# Editing an antibody Fv against Chlorobium NLP/P60

The target was NLP/P60 from Chlorobium: MQKFFVHVTQYFGTRYRSGGQTPAGFDCSGFVRFMFSKVFNMELPRSSREMAAIGNKIAKNELQPGDLVFFQTSGSRINHVGIFIGNDTFVHSSLTKGITEDQLKQNYYEKRFAGAVRLFDAYSGIKQKSAEIDSEPS

The starting Fv, with its heavy chain (HC) and light chain (LC) each numbered sequentially: VH: QVQLVESGPGLVQPSQSLSITCTVSGFSLTDYQIHWVRQSPGKGLEWLGVISLGVFTYYNAAFISRLSITKDNSKSQVFFKMNSLQPNDTAVYYCDRRRGGGGGDDYWGQGTLVTVSA VL: DVLMTQSPLSLPVSLGDQASISCRSSQTQSDDYSRNLFEWYLQKPGQSPKLLIYKASNRAYGVPDRFSGSGSGTDFTLKISRVEAEDLGVYYCFQLVGSSFTFGGGTKLEIK

Co-folded model of the target and the binder:
Amino acid sequence: MQKFFVHVTQYFGTRYRSGGQTPAGFDCSGFVRFMFSKVFNMELPRSSREMAAIGNKIAKNELQPGDLVFFQTSGSRINHVGIFIGNDTFVHSSLTKGITEDQLKQNYYEKRFAGAVRLFDAYSGIKQKSAEIDSEPS
Amino acid sequence: QVQLVESGPGLVQPSQSLSITCTVSGFSLTDYQIHWVRQSPGKGLEWLGVISLGVFTYYNAAFISRLSITKDNSKSQVFFKMNSLQPNDTAVYYCDRRRGGGGGDDYWGQGTLVTVSA
Amino acid sequence: DVLMTQSPLSLPVSLGDQASISCRSSQTQSDDYSRNLFEWYLQKPGQSPKLLIYKASNRAYGVPDRFSGSGSGTDFTLKISRVEAEDLGVYYCFQLVGSSFTFGGGTKLEIK
Repeated sequence: MQKFFVHVTQYFGTRYRSGGQTPAGFDCSGFVRFMFSKVFNMELPRSSREMAAIGNKIAKNELQPGDLVFFQTSGSRINHVGIFIGNDTFVHSSLTKGITEDQLKQNYYEKRFAGAVRLFDAYSGIKQKSAEIDSEPS
Repeated sequence: QVQLVESGPGLVQPSQSLSITCTVSGFSLTDYQIHWVRQSPGKGLEWLGVISLGVFTYYNAAFISRLSITKDNSKSQVFFKMNSLQPNDTAVYYCDRRRGGGGGDDYWGQGTLVTVSA
Repeated sequence: DVLMTQSPLSLPVSLGDQASISCRSSQTQSDDYSRNLFEWYLQKPGQSPKLLIYKASNRAYGVPDRFSGSGSGTDFTLKISRVEAEDLGVYYCFQLVGSSFTFGGGTKLEIK
């Protein structure tokens, strides 16, 4: 995870762009999708709502670095996503600050928190089932 | 108006620790990351580590066992500590303000020479 | 294990000449992504390094248009169309490759 986060730091300050998926400008899910694609070769769904439906659901008090965190910033649907990096902090494409860090306990984000998922536990669990489903030649 | 100034001990004895303070002005440490780089005649420029806007630090693998970077946002100071110095650690040490990877916001301090006596 | 190799190590020129400096990475990443993470620095005598080119081809603020950067993958080039006295110094490439931030060894641009 530290390798992934060092790459994230290269994009701090990149401006928010609705529909953006490149370093010319990112929207919230476009940034998350770009980073996972370029660093891990993982293709995530395009929208924050779709991202919230994959992986293992994670309780707020069980967050670990790399978990995706979701918010309802306008209305009643998930419409914002970030990446938790530890110590109550997440990275995201902010409408006002571009790629930046913000805190979950900050009043604005605390009131709008809408869930979290862990992607790597899902992959780890699949790889660790070789004893039940052995695809190797026997 | 953006300024970074490194303040260090100048001379260090072998096996001792190095502490350098980077004092910044004209910007907030909550908005910018600070990188550390050193320069020596034998090795040229070497990237040492970074402290992000908040909690994230990352170190060059060759230095991770003896390097610690911390900061105090309210004092506008970044602290560089490296343990177990040897003569080949003699170098000019720089702090460098960056927003992200490149583009217009790259400001360096003047550097501070650290000499490790033989 | 990432190595950034610059060529040449020393480049003597006459004022007004073209100059070309190469940088090669020992490891690759995708062409577009490698360009996003690649920079050139100039260190003039007695000064700190200063950013010259970022994202492989973009000039930093105040850098004259006689400087141009190009390349992708593992191979990057800096060109100076007409060398001036203020261009003298040591040029360094710099890149984040995998998990390693690495400077090149430097190219000294000097007058014949």

All structures and binding changes here were predicted computationally, and none was measured in the lab.

## Step 1: HC 33 and LC 30

Q to L at HC position 33, with S to G at LC position 30, was predicted to be advantageous and became the running best. The glutamine had hydrogen-bonded to the backbone of target T9, whereas leucine rested against target T9 and F12, suggesting a spot suited to nonpolar contact. LC 30 lost a marginal contact with target K38. The pose also shifted, and neither edit could be credited alone.

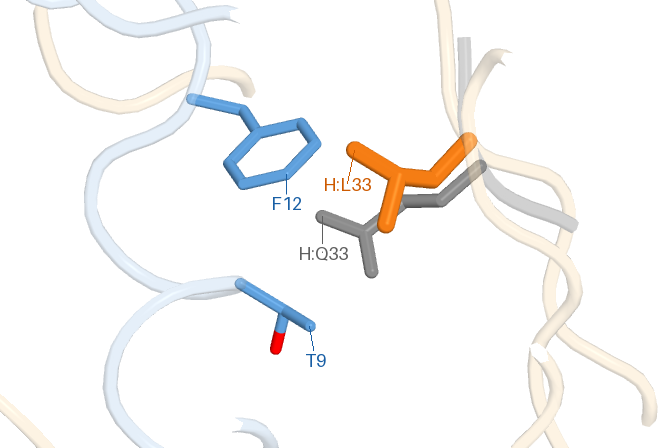
Q to L at HC position 33 near target T9 and F12, with the old side chain gray, the new one orange and target residues blue. Only one of the repeated predictions is pictured each time, with dashes for its possible hydrogen bonds; the discussion ignores those that don't recur across predictions.

## Step 2: HC 53, HC 55 and LC 36

L to A at HC position 53, V to I at HC position 55 and N to R at LC position 36 were predicted to be severely damaging and were dropped. No reliable binding arrangement emerged, so contacts could not explain why. One possibility was losing the leucine's contact with target F12, T100 and E101.

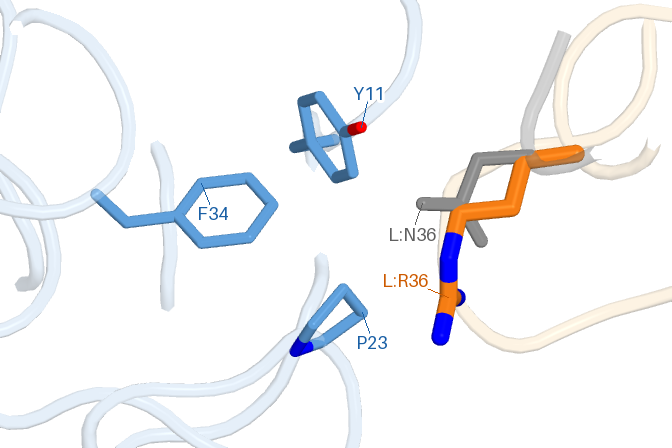
N to R at LC position 36, with target Y11, P23 and F34.

## Step 3: LC 101

F to L at LC position 101 was predicted to be tolerated, but the running best kept phenylalanine. Leucine still touched target V6 while letting go of target Q10, which suggested that the ring's extra reach mattered little.

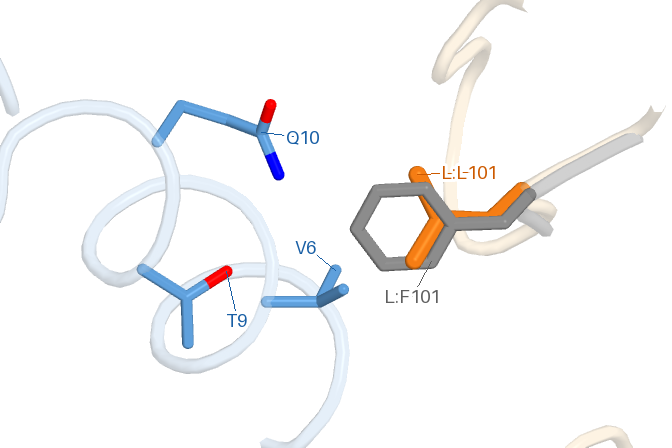
F to L at LC position 101, with target V6, T9 and Q10.

## Step 4: HC 58 and LC 37

With Y to L at HC position 58 and L to I at LC position 37, the modelled interface deteriorated sharply, and neither was kept. HC Y58 had covered target Q2, F5 and V6, and LC L37 had met target Q10. Packing along this helix may have suffered, but the variant could not be placed reliably.

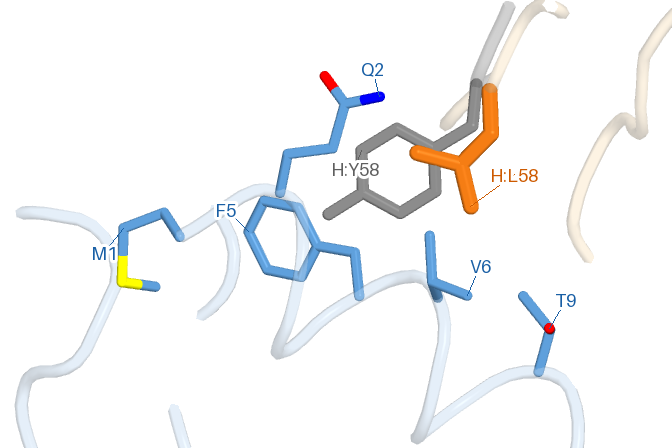
Y to L at HC position 58, with target Q2, F5 and V6.

## Step 5: HC 59 and HC 98

Y to I at HC position 59 and R to A at HC position 98 were expected to reduce affinity greatly and were discarded. Alanine could not replace the arginine's hydrogen bond to target Q10, and LC Y33 lost its bonds to target H7 and Y11. HC 59 had no consistent target contact before or after, though it could have acted indirectly.

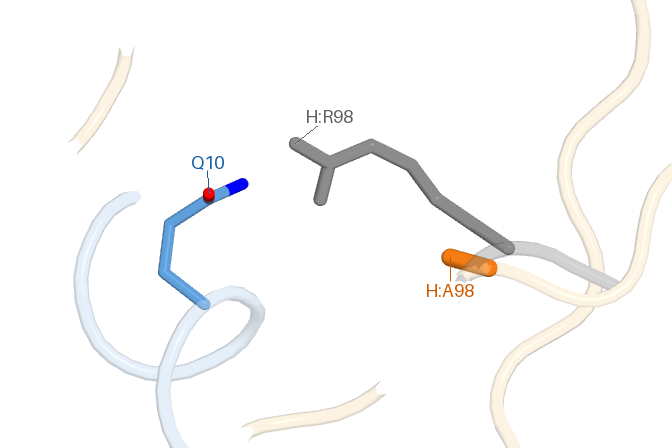
R to A at HC position 98, with target Q10.

## Step 6: HC 53, HC 56 and LC 98

L to P at HC position 53, F to L at HC position 56 and G to E at LC position 98 were predicted to destabilize the complex heavily, so the running best stood. Proline kept target F12 but lost T100 and E101, while HC 56 retained target F5 and I85. LC 98 lost its backbone hydrogen bond to target H7, which may have required glycine's flexibility.

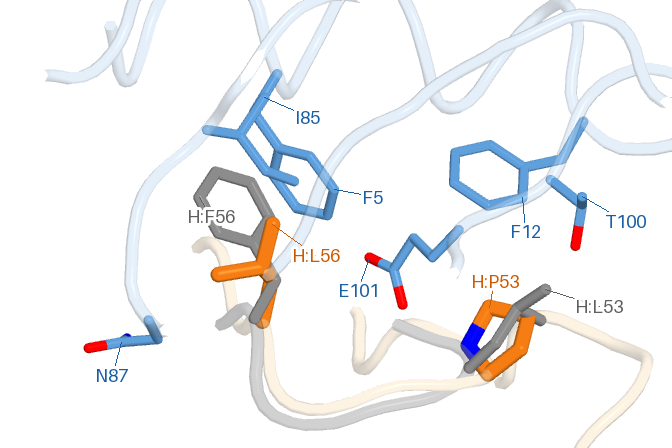
F to L at HC position 56 and L to P at HC position 53, with target F5, F12, I85, T100 and E101.

## Step 7: HC 101

G to N at HC position 101 was predicted to be damaging and was not retained. Asparagine preserved the backbone bond to target F12, added another to target Q10 and touched target Y11 and T14. However, HC R98 lost its bond to target Q10, HC F56 left target I85, and HC Y58 left target F5. Those losses apparently outweighed the local gains.

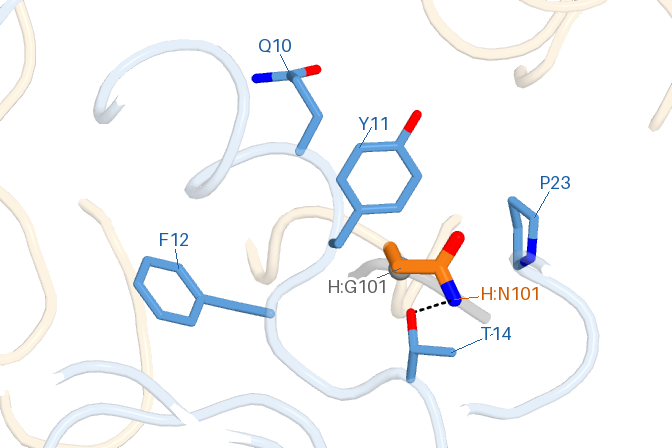
G to N at HC position 101, with target Q10, Y11, F12 and T14.

## Step 8: HC 56

F to N at HC position 56 was expected to enhance affinity and joined the running best. Phenylalanine had leaned on target F5 and I85. Asparagine stayed against I85 and hydrogen-bonded to target N87 and the G86 backbone, so a small amide seemed a better match for this polar edge. HC L53 also gained a backbone bond to target E101.

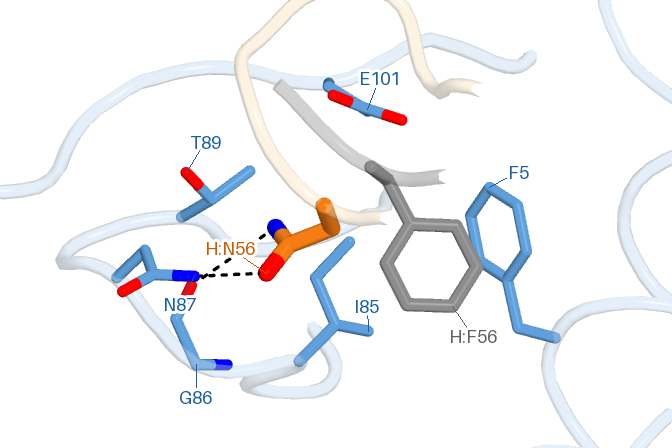
F to N at HC position 56, with target F5, I85, G86 and N87.

## Step 9: HC 101 and LC 33

After G to P at HC position 101 and Y to N at LC position 33, the modelled interface deteriorated greatly, and both were dropped. Proline, which has no backbone NH, lost the hydrogen bond to target F12. The shorter LC N33 reached target F34 but no longer H7 or K38. The pose moved, and HC N56 lost its bond to target G86.

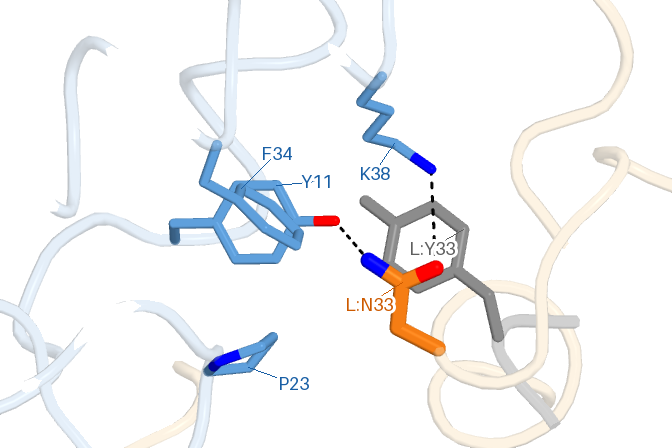
Y to N at LC position 33, with target F34 and K38 and the old binder overlaid on the new pose.

## Step 10: HC 33, HC 56 and LC 101

L to V at HC position 33, N to F at HC position 56 and F to Y at LC position 101 were predicted to destabilize the complex and were set aside. Valine no longer reached target T9, and phenylalanine gave up the hydrogen bonds to target G86 and N87. The tyrosine traded contact with target V6 for a bond to Q10, apparently too little compensation.

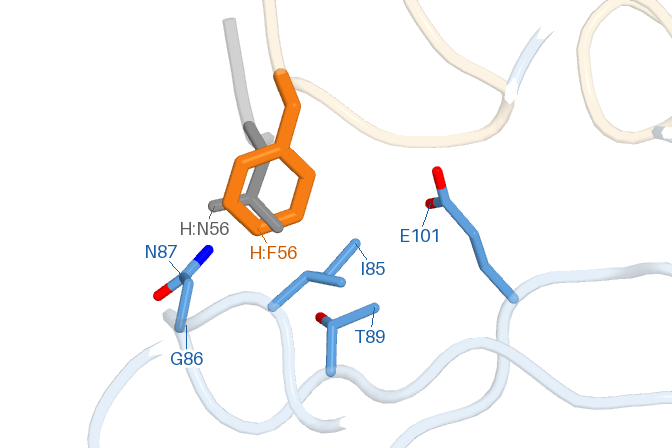
N to F at HC position 56, with target I85, G86, N87 and T89.

## Step 11: HC 53, HC 54 and HC 56

L to A at HC position 53, G to P at HC position 54 and N to E at HC position 56 were predicted to be highly damaging and were rejected. The old residues had hydrogen-bonded to target E101, G86 and N87. Proline might have distorted the loop, or glutamate repelled target E101, but there was no dependable pose to check.

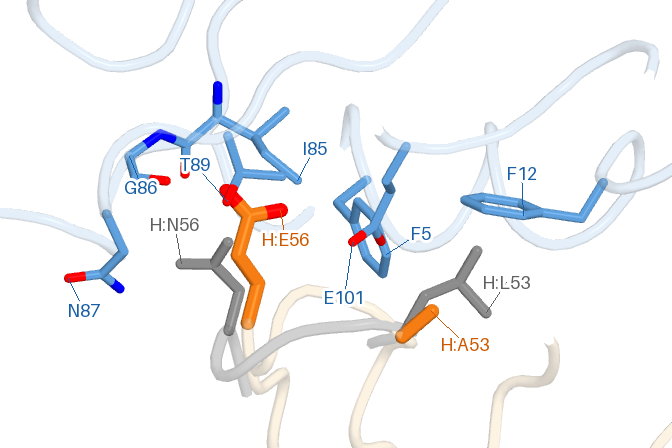
N to E at HC position 56 and L to A at HC position 53, overlaid on the earlier pose, with target F12, G86, N87 and E101.

## Step 12: HC 53 and LC 33

L to M at HC position 53 and Y to D at LC position 33 were expected to reduce affinity, leaving the running best unchanged. Methionine reproduced the leucine's contacts. Aspartate formed a salt bridge with target K38 but abandoned target H7 and F34, hinting that a charge pair could not replace tyrosine's ring and hydrogen bond.

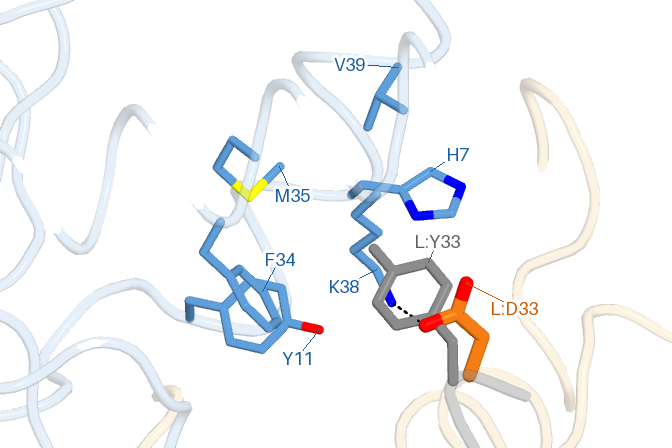
Y to D at LC position 33, with target H7, F34 and K38.

## Step 13: HC 98, LC 98 and LC 100

R to M at HC position 98, G to A at LC position 98 and S to R at LC position 100 were predicted to destabilize the complex severely, and none was kept. As in step 6, replacing LC G98 came with loss of its backbone bond to target H7. The other positions showed no persistent target contact in either design, leaving their share unexplained.

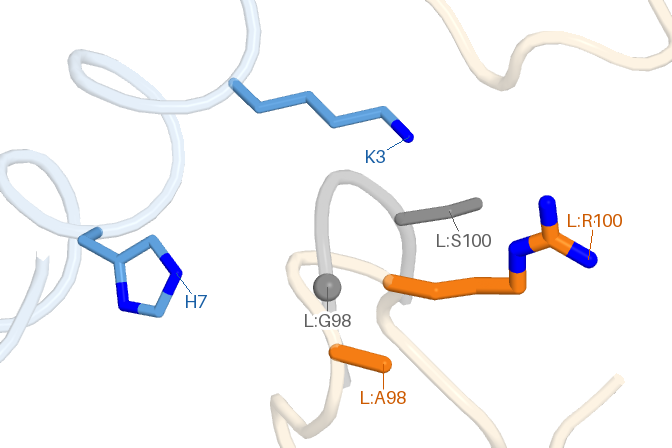
G to A at LC position 98 and S to R at LC position 100, with target K3 and H7.

## Step 14: HC 52, HC 55 and LC 36

S to Y at HC position 52, V to I at HC position 55 and N to E at LC position 36 were predicted to stabilize the complex and entered the running best. Tyrosine exchanged serine's bond to target E101 for one to the target F5 backbone and nestled against target V8, T9, F12 and I85, plausibly filling a largely hydrophobic space. Isoleucine touched target N87, as valine had. Glutamate turned a glancing contact with target Y11 into a hydrogen bond. No variant separated their contributions.

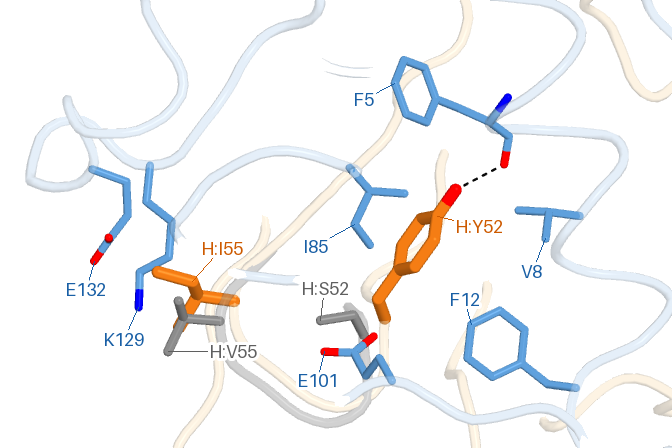
S to Y at HC position 52 and V to I at HC position 55, with target F5, V8, F12, I85 and E101.

## Step 15: HC 56

N to F at HC position 56 was expected to reduce affinity drastically, so asparagine stayed. The variant had no trustworthy pose, but phenylalanine could not have supplied the amide's bonds to target G86 and N87. This isolated reversal agreed with step 8.

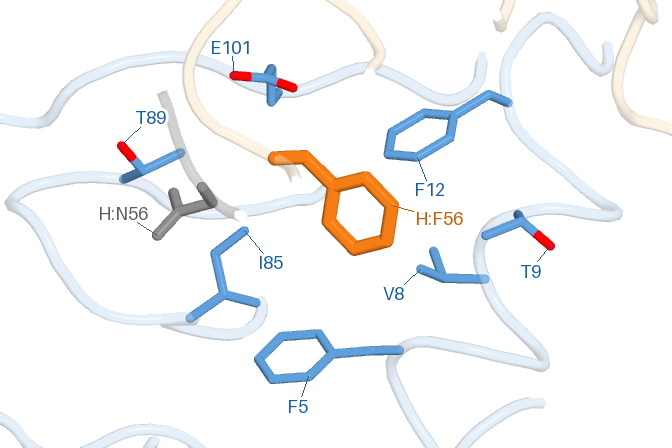
N to F at HC position 56, with target F5, I85, T89 and E101.

## The final design and what the predictions favored

The design from step 14 was the overall best, with a modelled interface that was confident and greatly improved over the start. It carried the edits from steps 1, 8 and 14: HC L33, Y52, I55 and N56, and LC G30 and E36.

Final sequence: VH: QVQLVESGPGLVQPSQSLSITCTVSGFSLTDYLIHWVRQSPGKGLEWLGVIYLGINTYYNAAFISRLSITKDNSKSQVFFKMNSLQPNDTAVYYCDRRRGGGGGDDYWGQGTLVTVSA VL: DVLMTQSPLSLPVSLGDQASISCRSSQTQGDDYSRELFEWYLQKPGQSPKLLIYKASNRAYGVPDRFSGSGSGTDFTLKISRVEAEDLGVYYCFQLVGSSFTFGGGTKLEIK

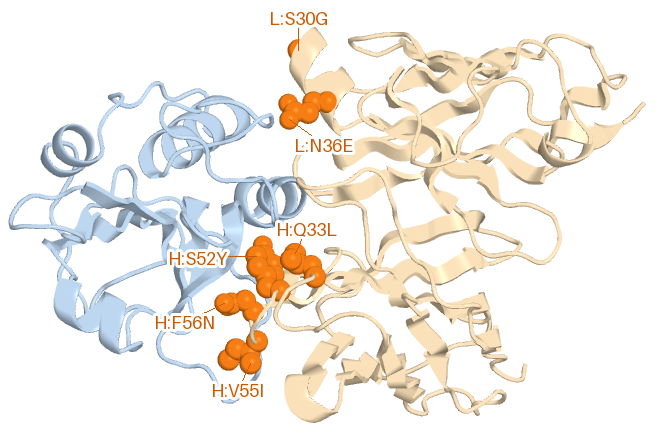
The final complex, with the target pale blue, the binder pale orange and side chains that differ from the start as orange spheres.

The predictions favored hydrophobic or aromatic side chains at HC 33, 52 and 53 around target F12, and tyrosines at HC 58 and LC 33 along the target's first helix. The clearest preference was for a small amide at HC 56, bonding to target G86 and N87. HC R98 and LC E36 supplied polar partners for target Q10 and Y11, while LC 101 accepted either phenylalanine or leucine against target V6.

They also favored keeping glycine at HC 54, HC 101 and LC 98, whose backbones bonded to target E101, F12 and H7, respectively. The edits to avoid appeared to be prolines in the contacting loops, smaller side chains at HC 53, HC 58 or LC 33, and phenylalanine at HC 56. Only the preferences at HC 56, HC 101 and LC 101 rested on isolated edits, and the rest were inferred from combinations.